Mutating a minibinder against a MarR family regulator

The target was a DNA-binding MarR family transcriptional regulator from Roseobacteraceae.

Target sequence: MKQGIDDKRRMASVVLLERFVRDIYPIKHSKAIQPLQWSILRYLSEMPADRCEVRWIAEFLGLTRAPVTRAIATLEARNLVRQEINSQDARTKKVVLTEQGLHILASDPIILAAERIRQLSEPDQEQFMKSIRTLALKFGSDESEQY

Starting minibinder sequence: GLTDREKERILLRLRRYAADIYYFVLLKPPGDPEDDEELRALLRRASRAVAEARRAAGGDRALRRRIDSIEALMEFFAAQAQ

A model of the two together, with the target as the first chain:
Amino acid sequence: MKQGIDDKRRMASVVLLERFVRDIYPIKHSKAIQPLQWSILRYLSEMPADRCEVRWIAEFLGLTRAPVTRAIATLEARNLVRQEINSQDARTKKVVLTEQGLHILASDPIILAAERIRQLSEPDQEQFMKSIRTLALKFGSDESEQY
Amino acid sequence: GLTDREKERILLRLRRYAADIYYFVLLKPPGDPEDDEELRALLRRASRAVAEARRAAGGDRALRRRIDSIEALMEFFAAQAQ
């Protein structure tokens, strides 16, 4: 049946997308920066300092505070971030990149993954970006997917 | 009062809107009126979702602070489209 063949092709496409995402972060040894740690570093590089408290990081990433706090402690022990007292509210701390943290972002594996998109023709790159926008941006439907 | 699960569902929905605004703005080509209208529609839906979340939170100050924090992120991301 034509519909059955098209369903198999759509499923295969999603499986390949899953593989593409999985291959972004090669986990080879205990000192490798983990995906959550990369997500935190990336967040800190993109957001204004007054949005860089643990609670805002956790909410943006869709996590509870505990794993984010642990990941920040690990990054701080490696001198990639530091925590500072928030001058606007001394009861809170903001997380900032160190110079070393900023430098390591040049090695973010997502850069290499994004570069693979450049291998497409320009029209195909535009279509891919438009298609992923349509598929991934569901505009916060009333029912959230369960993990 | 709201259960912890109900609070997390409210926040998850708002977080999804904030992330959607962020990536929409990054992926949107500049100057396309159709895309600009789509962004405005997204922002109206997000604003309604925030209003609904505030009503559900009622007098729960901790939850309202988290709602306000996410709304501030939405506004920051939307401003990047200007």
């Amino acid at each position: 049946m034509k519909q059955g063949i098209d369903d198999k092709r759509r499923m295969a496409s999603v499986v390949l997308l899953e593989r593409f995402v999985r291959d972004i972060y090669p986990i080879k040894h205990s000192k490798a920066i983990q995906p959550l740690q990369w997500s935190i570093l990336r967040y800190l590089s993109e957001m204004p300092a007054d949005r860089c408290e643990v609670r805002w990081i956790a909410e943006f990433l869709g996590l509870t505070r505990a794993p984010v706090t642990r990941a920040i402690a690990t990054l701080e022990a490696r001198n990639l971030v530091r925590q500072e007292i928030n001058s606007q509210d001394a009861r809170t701390k903001k997380v900032v990149l160190t110079e070393q943290g900023l430098h390591i972002l040049a090695s973010d594996p997502i850069i290499l993954a994004a570069e693979r998109i450049r291998q497409l023709s320009e029209p195909d790159q535009e279509q891919f970006m438009k298609s992923i926008r349509t598929l991934a941006l569901k505009f916060g439907s009333d029912e959230s997917e369960q993990y | 009062g709201l259960t912890d699960r109900e609070k997390e569902r409210i926040l998850l929905r708002l977080r999804r809107y904030a992330a959607d605004i962020y990536y929409f703005v990054l992926l949107k080509p500049p100057g396309d009126p159709e895309d600009d209208e789509e962004l405005r529609a997204l922002l109206r839906r997000a604003s309604r979702a925030v209003a609904e979340a505030r009503r559900a939170a009622g007098g729960d100050r901790a939850l309202r602070r988290r709602i306000d924090s996410i709304e501030a992120l939405m506004e920051f991301f939307a401003a990047q489209a200007q």

Every structure and every effect on binding described here was predicted by a model, and none was measured.

Round 1 introduced L27K in the binder's first helix, where leucine lay against target M129 and R133. The mutant was classified as strongly affinity-reducing in the prediction, and the starting design remained the baseline. The model could not place the variant reliably, so the lysine's contacts were unknown. A positive charge was probably a poor match for a nonpolar methionine and a positive arginine.

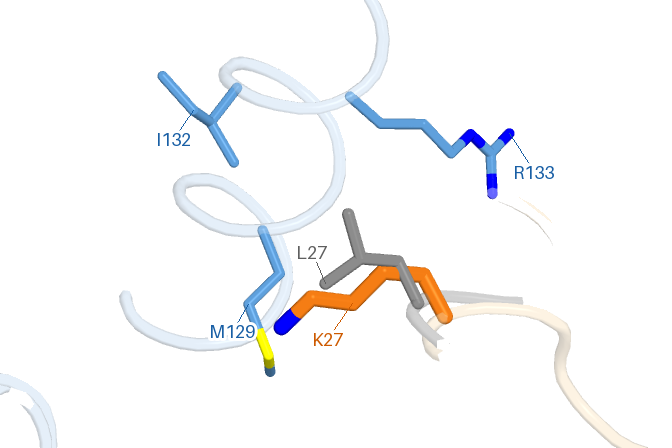
Binder L27K, laid onto the earlier pose near target M129, I132 and R133, with the old side chain gray, the new one orange and target residues blue. Dashes in these pictures mark polar contacts in a single prediction; the description keeps to bonds found in a majority of the models.

Round 2 tried L27Y+K28D, replacing the same leucine and a loop lysine that grazed target R133. Per the model, binding moved sharply downward from the baseline. No trustworthy complex emerged. Tyrosine may have been too bulky for the leucine's place, but its effect could not be separated from the charge reversal next door.

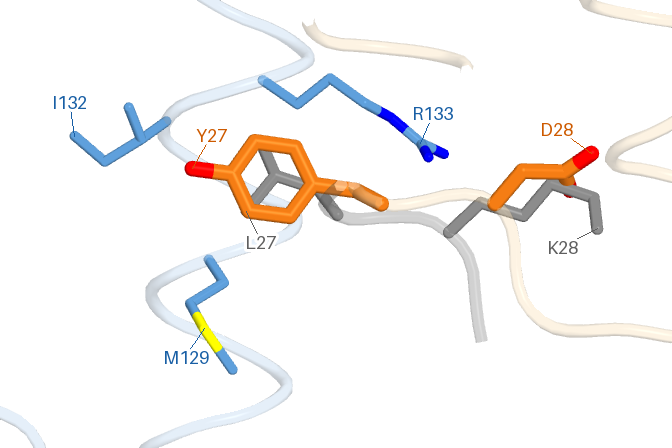
Binder L27Y+K28D near target M129, I132 and R133.

Round 3 combined F24W+S69Y. Binder F24, in helix 1, rested against target R133 and L137, while S69, in helix 3, brushed target W56 and E59. The variant was predicted to be a compromised binder and was dropped. Its placement was uncertain. Both mutations enlarged a side chain, so crowding at either site was plausible.

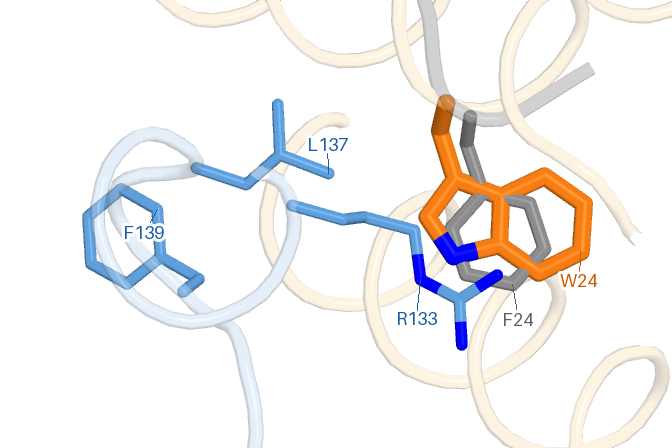
Binder F24W near target R133, L137 and F139.

Round 4 made A72E in helix 3, where alanine only just reached target R51. The predicted classification was roughly affinity-neutral, and the baseline stood. The glutamate formed a salt bridge with R51. Elsewhere, binder Y17 and D20 lost their hydrogen bonds to the backbone of target F139, and binder L42 lost contact with that residue, which may have offset the gain.

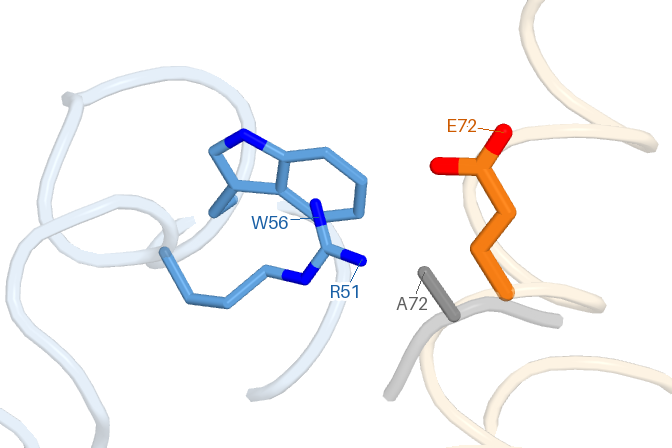
Binder A72E near target R51 and W56.

Round 5 paired L27V+F77Y, changing the leucine beside target M129 and R133 and a helix 3 phenylalanine that leaned on target M47 and F60. Modelled binding fell far below the baseline, with no dependable pose. Valine has less reach than leucine, and tyrosine adds a hydroxyl near nonpolar partners, so either could have been responsible. Every variant lacking L27 had now fared badly, although only L27K isolated that position.

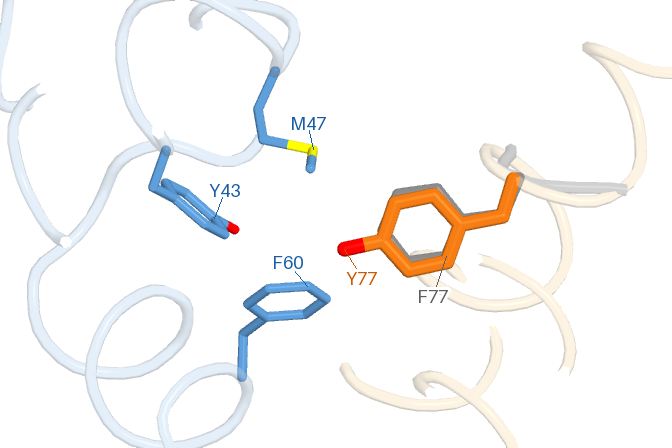
Binder F77Y, laid onto the earlier pose near target Y43, M47 and F60.

Round 6 tested F24D+L73P. Binder F24 contacted target R133 and L137, and L73, in helix 3, lightly touched target Y43 and R51. In the prediction, the variant behaved as a weaker binder than the baseline. Its contacts could not be assigned. Proline tends to disrupt helices, and aspartate lacks phenylalanine's nonpolar surface, so both were possible causes.

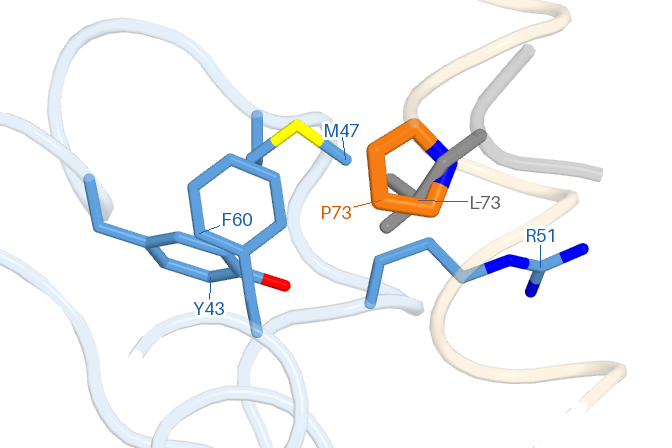
Binder L73P near target Y43, M47, R51 and F60.

Round 7 introduced Y17H+A72M. Binder Y17, in helix 1, lay against target F139 and G140 and hydrogen-bonded to the F139 backbone, while A72 skimmed target R51. The mutant was computed to be affinity-reducing and was set aside. The model settled on no clear arrangement. The shorter histidine might have missed the tyrosine's contacts, or methionine might have needed too much room.

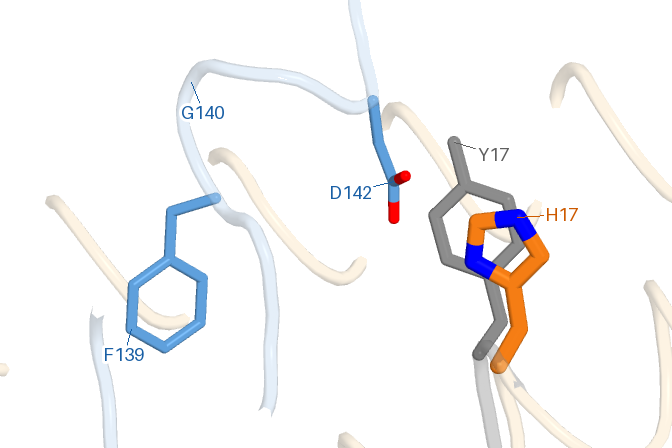
Binder Y17H near target F139, G140 and D142.

Round 8 tried L12Y+R65Y. Binder L12, in helix 1, made glancing contact with target Y147, and binder R65, in helix 3, had no consistent partner on the target. Per the model, binding moved downward from the baseline. The pose was unreliable, and the sparse original contacts did not explain the loss.

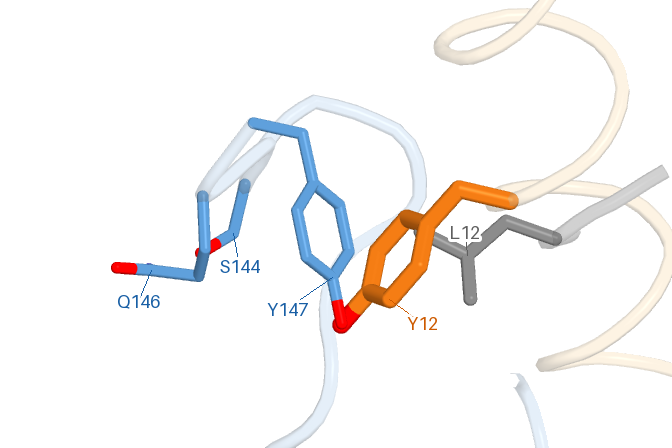
Binder L12Y near target S144, Q146 and Y147.

Round 9 made R15F in helix 1, where arginine rested on target E59 and G62. The variant was predicted to be a greatly improved binder and became the baseline. The pose shifted, and F15 nestled among target R51, W56, E59 and F60. Binder E8 gained salt bridges to target R55 and R65, and binder L12 met target W56. In exchange, binder Y17 lost its hydrogen bond to target F139, and binder F76 and F77 parted from target P48 and F60, respectively. A neutral ring probably suited this aromatic patch better than a positive side chain did, especially with target arginines nearby.

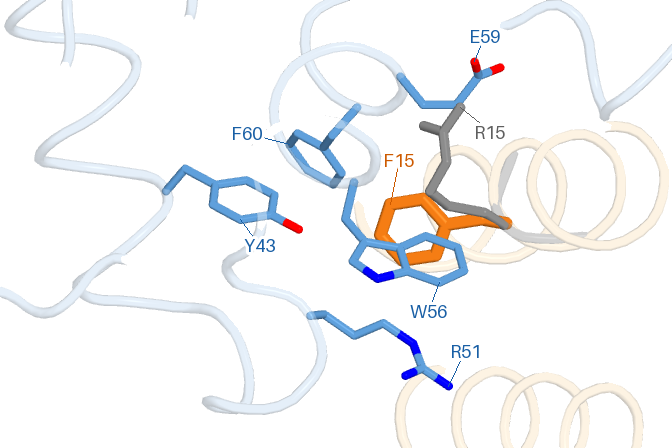
Binder R15F near target Y43, R51, W56, E59 and F60, with the old binder laid onto the new pose.

Round 10 added R16H+F24D to that baseline. In helix 1, R16 formed a salt bridge with target E59, and F24 still covered target R133 and L137. The predicted classification was strongly affinity-reducing, and neither mutation was kept. H16 made a hydrogen bond to E59 in place of the bridge, while D24 stayed against both partners and gained a salt bridge to R133. That new pairing apparently could not repay the loss of the aromatic ring, the R16 bridge, or both.

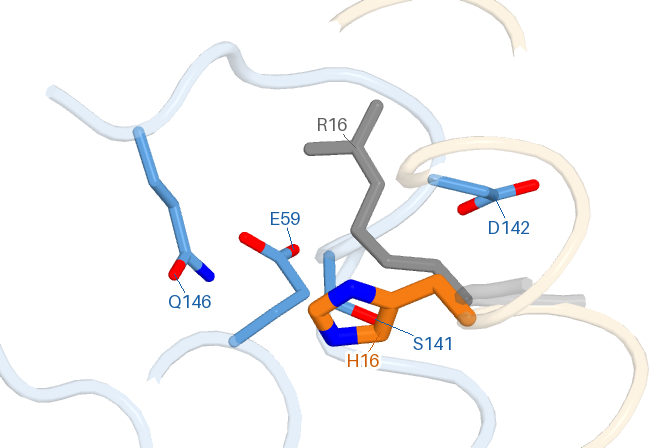
Binder R16H near target E59, S141, D142 and Q146.

Round 11 tested F24I+E38R, changing the same phenylalanine and a helix 2 glutamate that formed a salt bridge with target R133. Computed binding dropped steeply from the baseline, and the complex was too uncertain to read. Arginine may have repelled R133, and the branched isoleucine may have fitted less well than a flat ring. Variants lacking F24 had consistently lost ground, but each also carried another mutation.

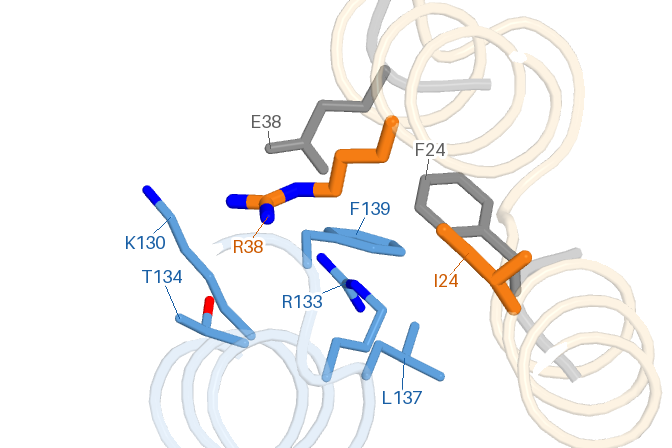
Binder F24I+E38R near target K130, R133, T134, L137 and F139.

Round 12 made L42Y in helix 2, where leucine touched target F139. In the model, the variant behaved as a binder about equivalent to the baseline, which was retained. Tyrosine kept the contact, and binder I21 also reached F139. The site seemed to accept a ring without clearly benefiting from it.

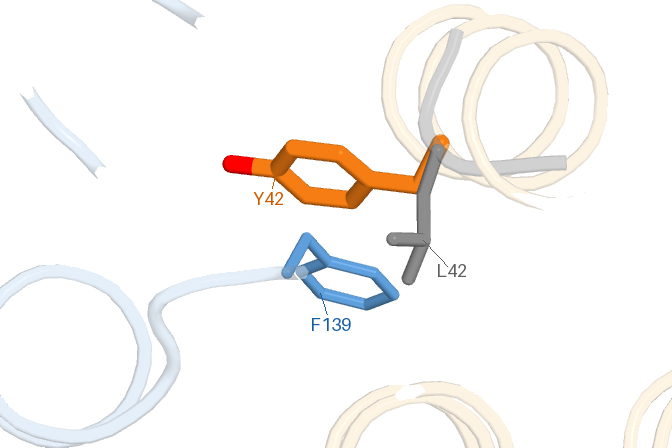
Binder L42Y near target F139.

Round 13 combined A19K+D20Y in helix 1. A19 touched target F60, while D20 lay against target L137 and F139 and hydrogen-bonded to the backbone of target K138, F139 and G140. The mutant was predicted to be affinity-enhancing, and both mutations joined R15F in the baseline. K19 kept the F60 contact and added a hydrogen bond to its backbone. Y20 gave up the aspartate's hydrogen bonds but stayed against L137 and F139. Binder L11 also met target W56, and binder D35 formed a salt bridge with target K130. Lysine's reach and tyrosine's broader nonpolar surface could each have helped, but neither was tested alone.

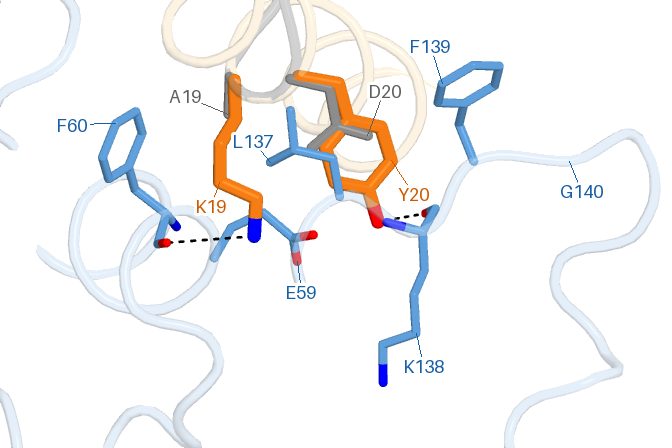
Binder A19K+D20Y near target E59, F60, L137, K138, F139 and G140.

Round 14 tried F15L+R66G. Binder F15 now sat among target Y43, R51, W56, E59 and F60, and R66, in helix 3, lay close to the like charge of target R55. Per the model, binding moved far downward, so the baseline stood. L15 retained only E59, and G66 made no lasting contact. Binder L11 left target W56, and binder E34 lost a salt bridge to target K130. Leucine probably failed to fill the aromatic site, though glycine could also have loosened helix 3.

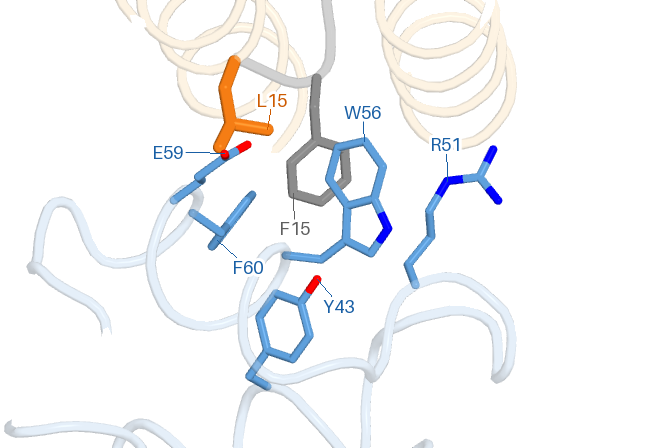
Binder F15L near target Y43, R51, W56, E59 and F60.

Round 15 introduced L42F+R66E, replacing the leucine against target F139 and the arginine near target R55. The variant behaved as an improved binder in the prediction, and both mutations were carried forward. F42 stayed against F139, and E66 formed a salt bridge with target R51. Binder Y17 gained contact with F139, binder D32 paired with target K130, and binder S69 hydrogen-bonded to target D50. Binder E34 and E38 lost their bridges to target K130 and R133, respectively. Exchanging repulsion for attraction at position 66 was a plausible reason, especially as a ring at position 42 had changed little in round 12. However, that ring was tyrosine on an earlier baseline, so F42 may also have contributed.

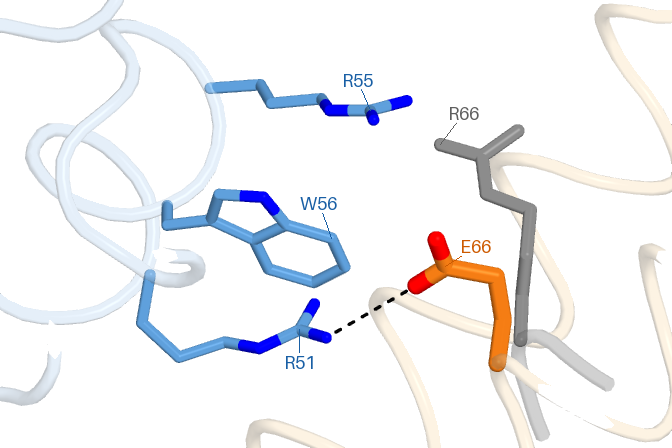
Binder R66E near target R51, R55 and W56.

Round 16 paired L12R+Y22F in helix 1. L12 rested on target W56 and E59, while Y22 contacted target M47 and F60 and hydrogen-bonded to target E46. The predicted classification was affinity-reducing, and the baseline was kept. R12 held the leucine's contacts and added a salt bridge to E59, while F22 retained M47 and F60 but lost the hydrogen bond. Binder E8 disengaged from target R55, and binder D35 lost its bridge to target K130. The missing hydroxyl, a new positive charge near R55, or both may have outweighed the added bridge.

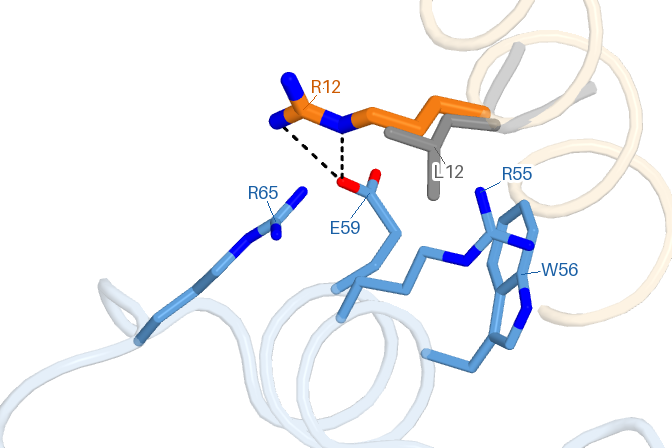
Binder L12R near target R55, W56, E59 and R65.

The best design overall came from round 15 and carried R15F+A19K+D20Y+L42F+R66E. It was predicted to bind far better than the starting design, and its interface was modelled with confidence.

Final sequence: GLTDREKERILLRLFRYAKYIYYFVLLKPPGDPEDDEELRAFLRRASRAVAEARRAAGGDRALRREIDSIEALMEFFAAQAQ

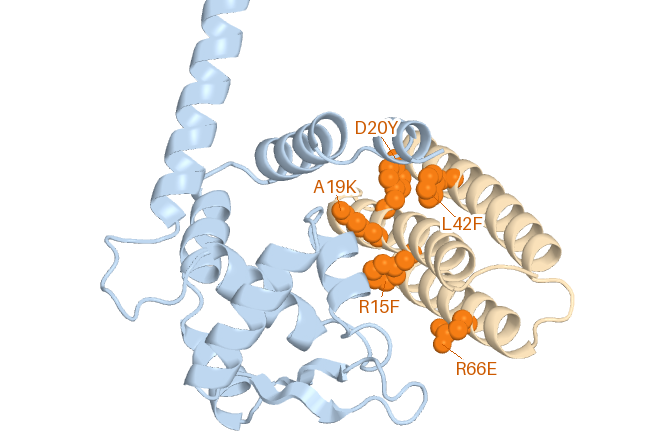
The whole final complex, with the target pale blue, the binder pale orange and side chains that differ from the start as orange spheres.

The predictions favored a binder whose first helix laid aromatic and other nonpolar side chains across two target patches. At the patch around target W56 and F60, the clearest preference was phenylalanine at binder position 15, the only gain traced to a single mutation. It was accompanied by binder L11 and L12, by R16 pairing with target E59, and by K19 and Y22 hydrogen-bonding to the target F60 backbone and E46, respectively. At the patch formed by target M129, R133, L137 and F139, the favored design had rings at binder positions 20, 23, 24 and 42 and leucine at 27. Around these patches it offered acidic side chains to the target's positive ones: binder E8 to R55 and R65, binder E66 to R51, and binder D32 and D35 to the region of K130 and R133.

The predictions disfavored lysine at binder position 27. With less certainty, because the mutations came in pairs, they also argued against replacing F15 or F24, removing the Y22 hydroxyl, facing target R133 with a positive charge, and putting proline or glycine in helix 3. A new salt bridge did not by itself ensure better predicted binding, since established contacts could be lost along the way.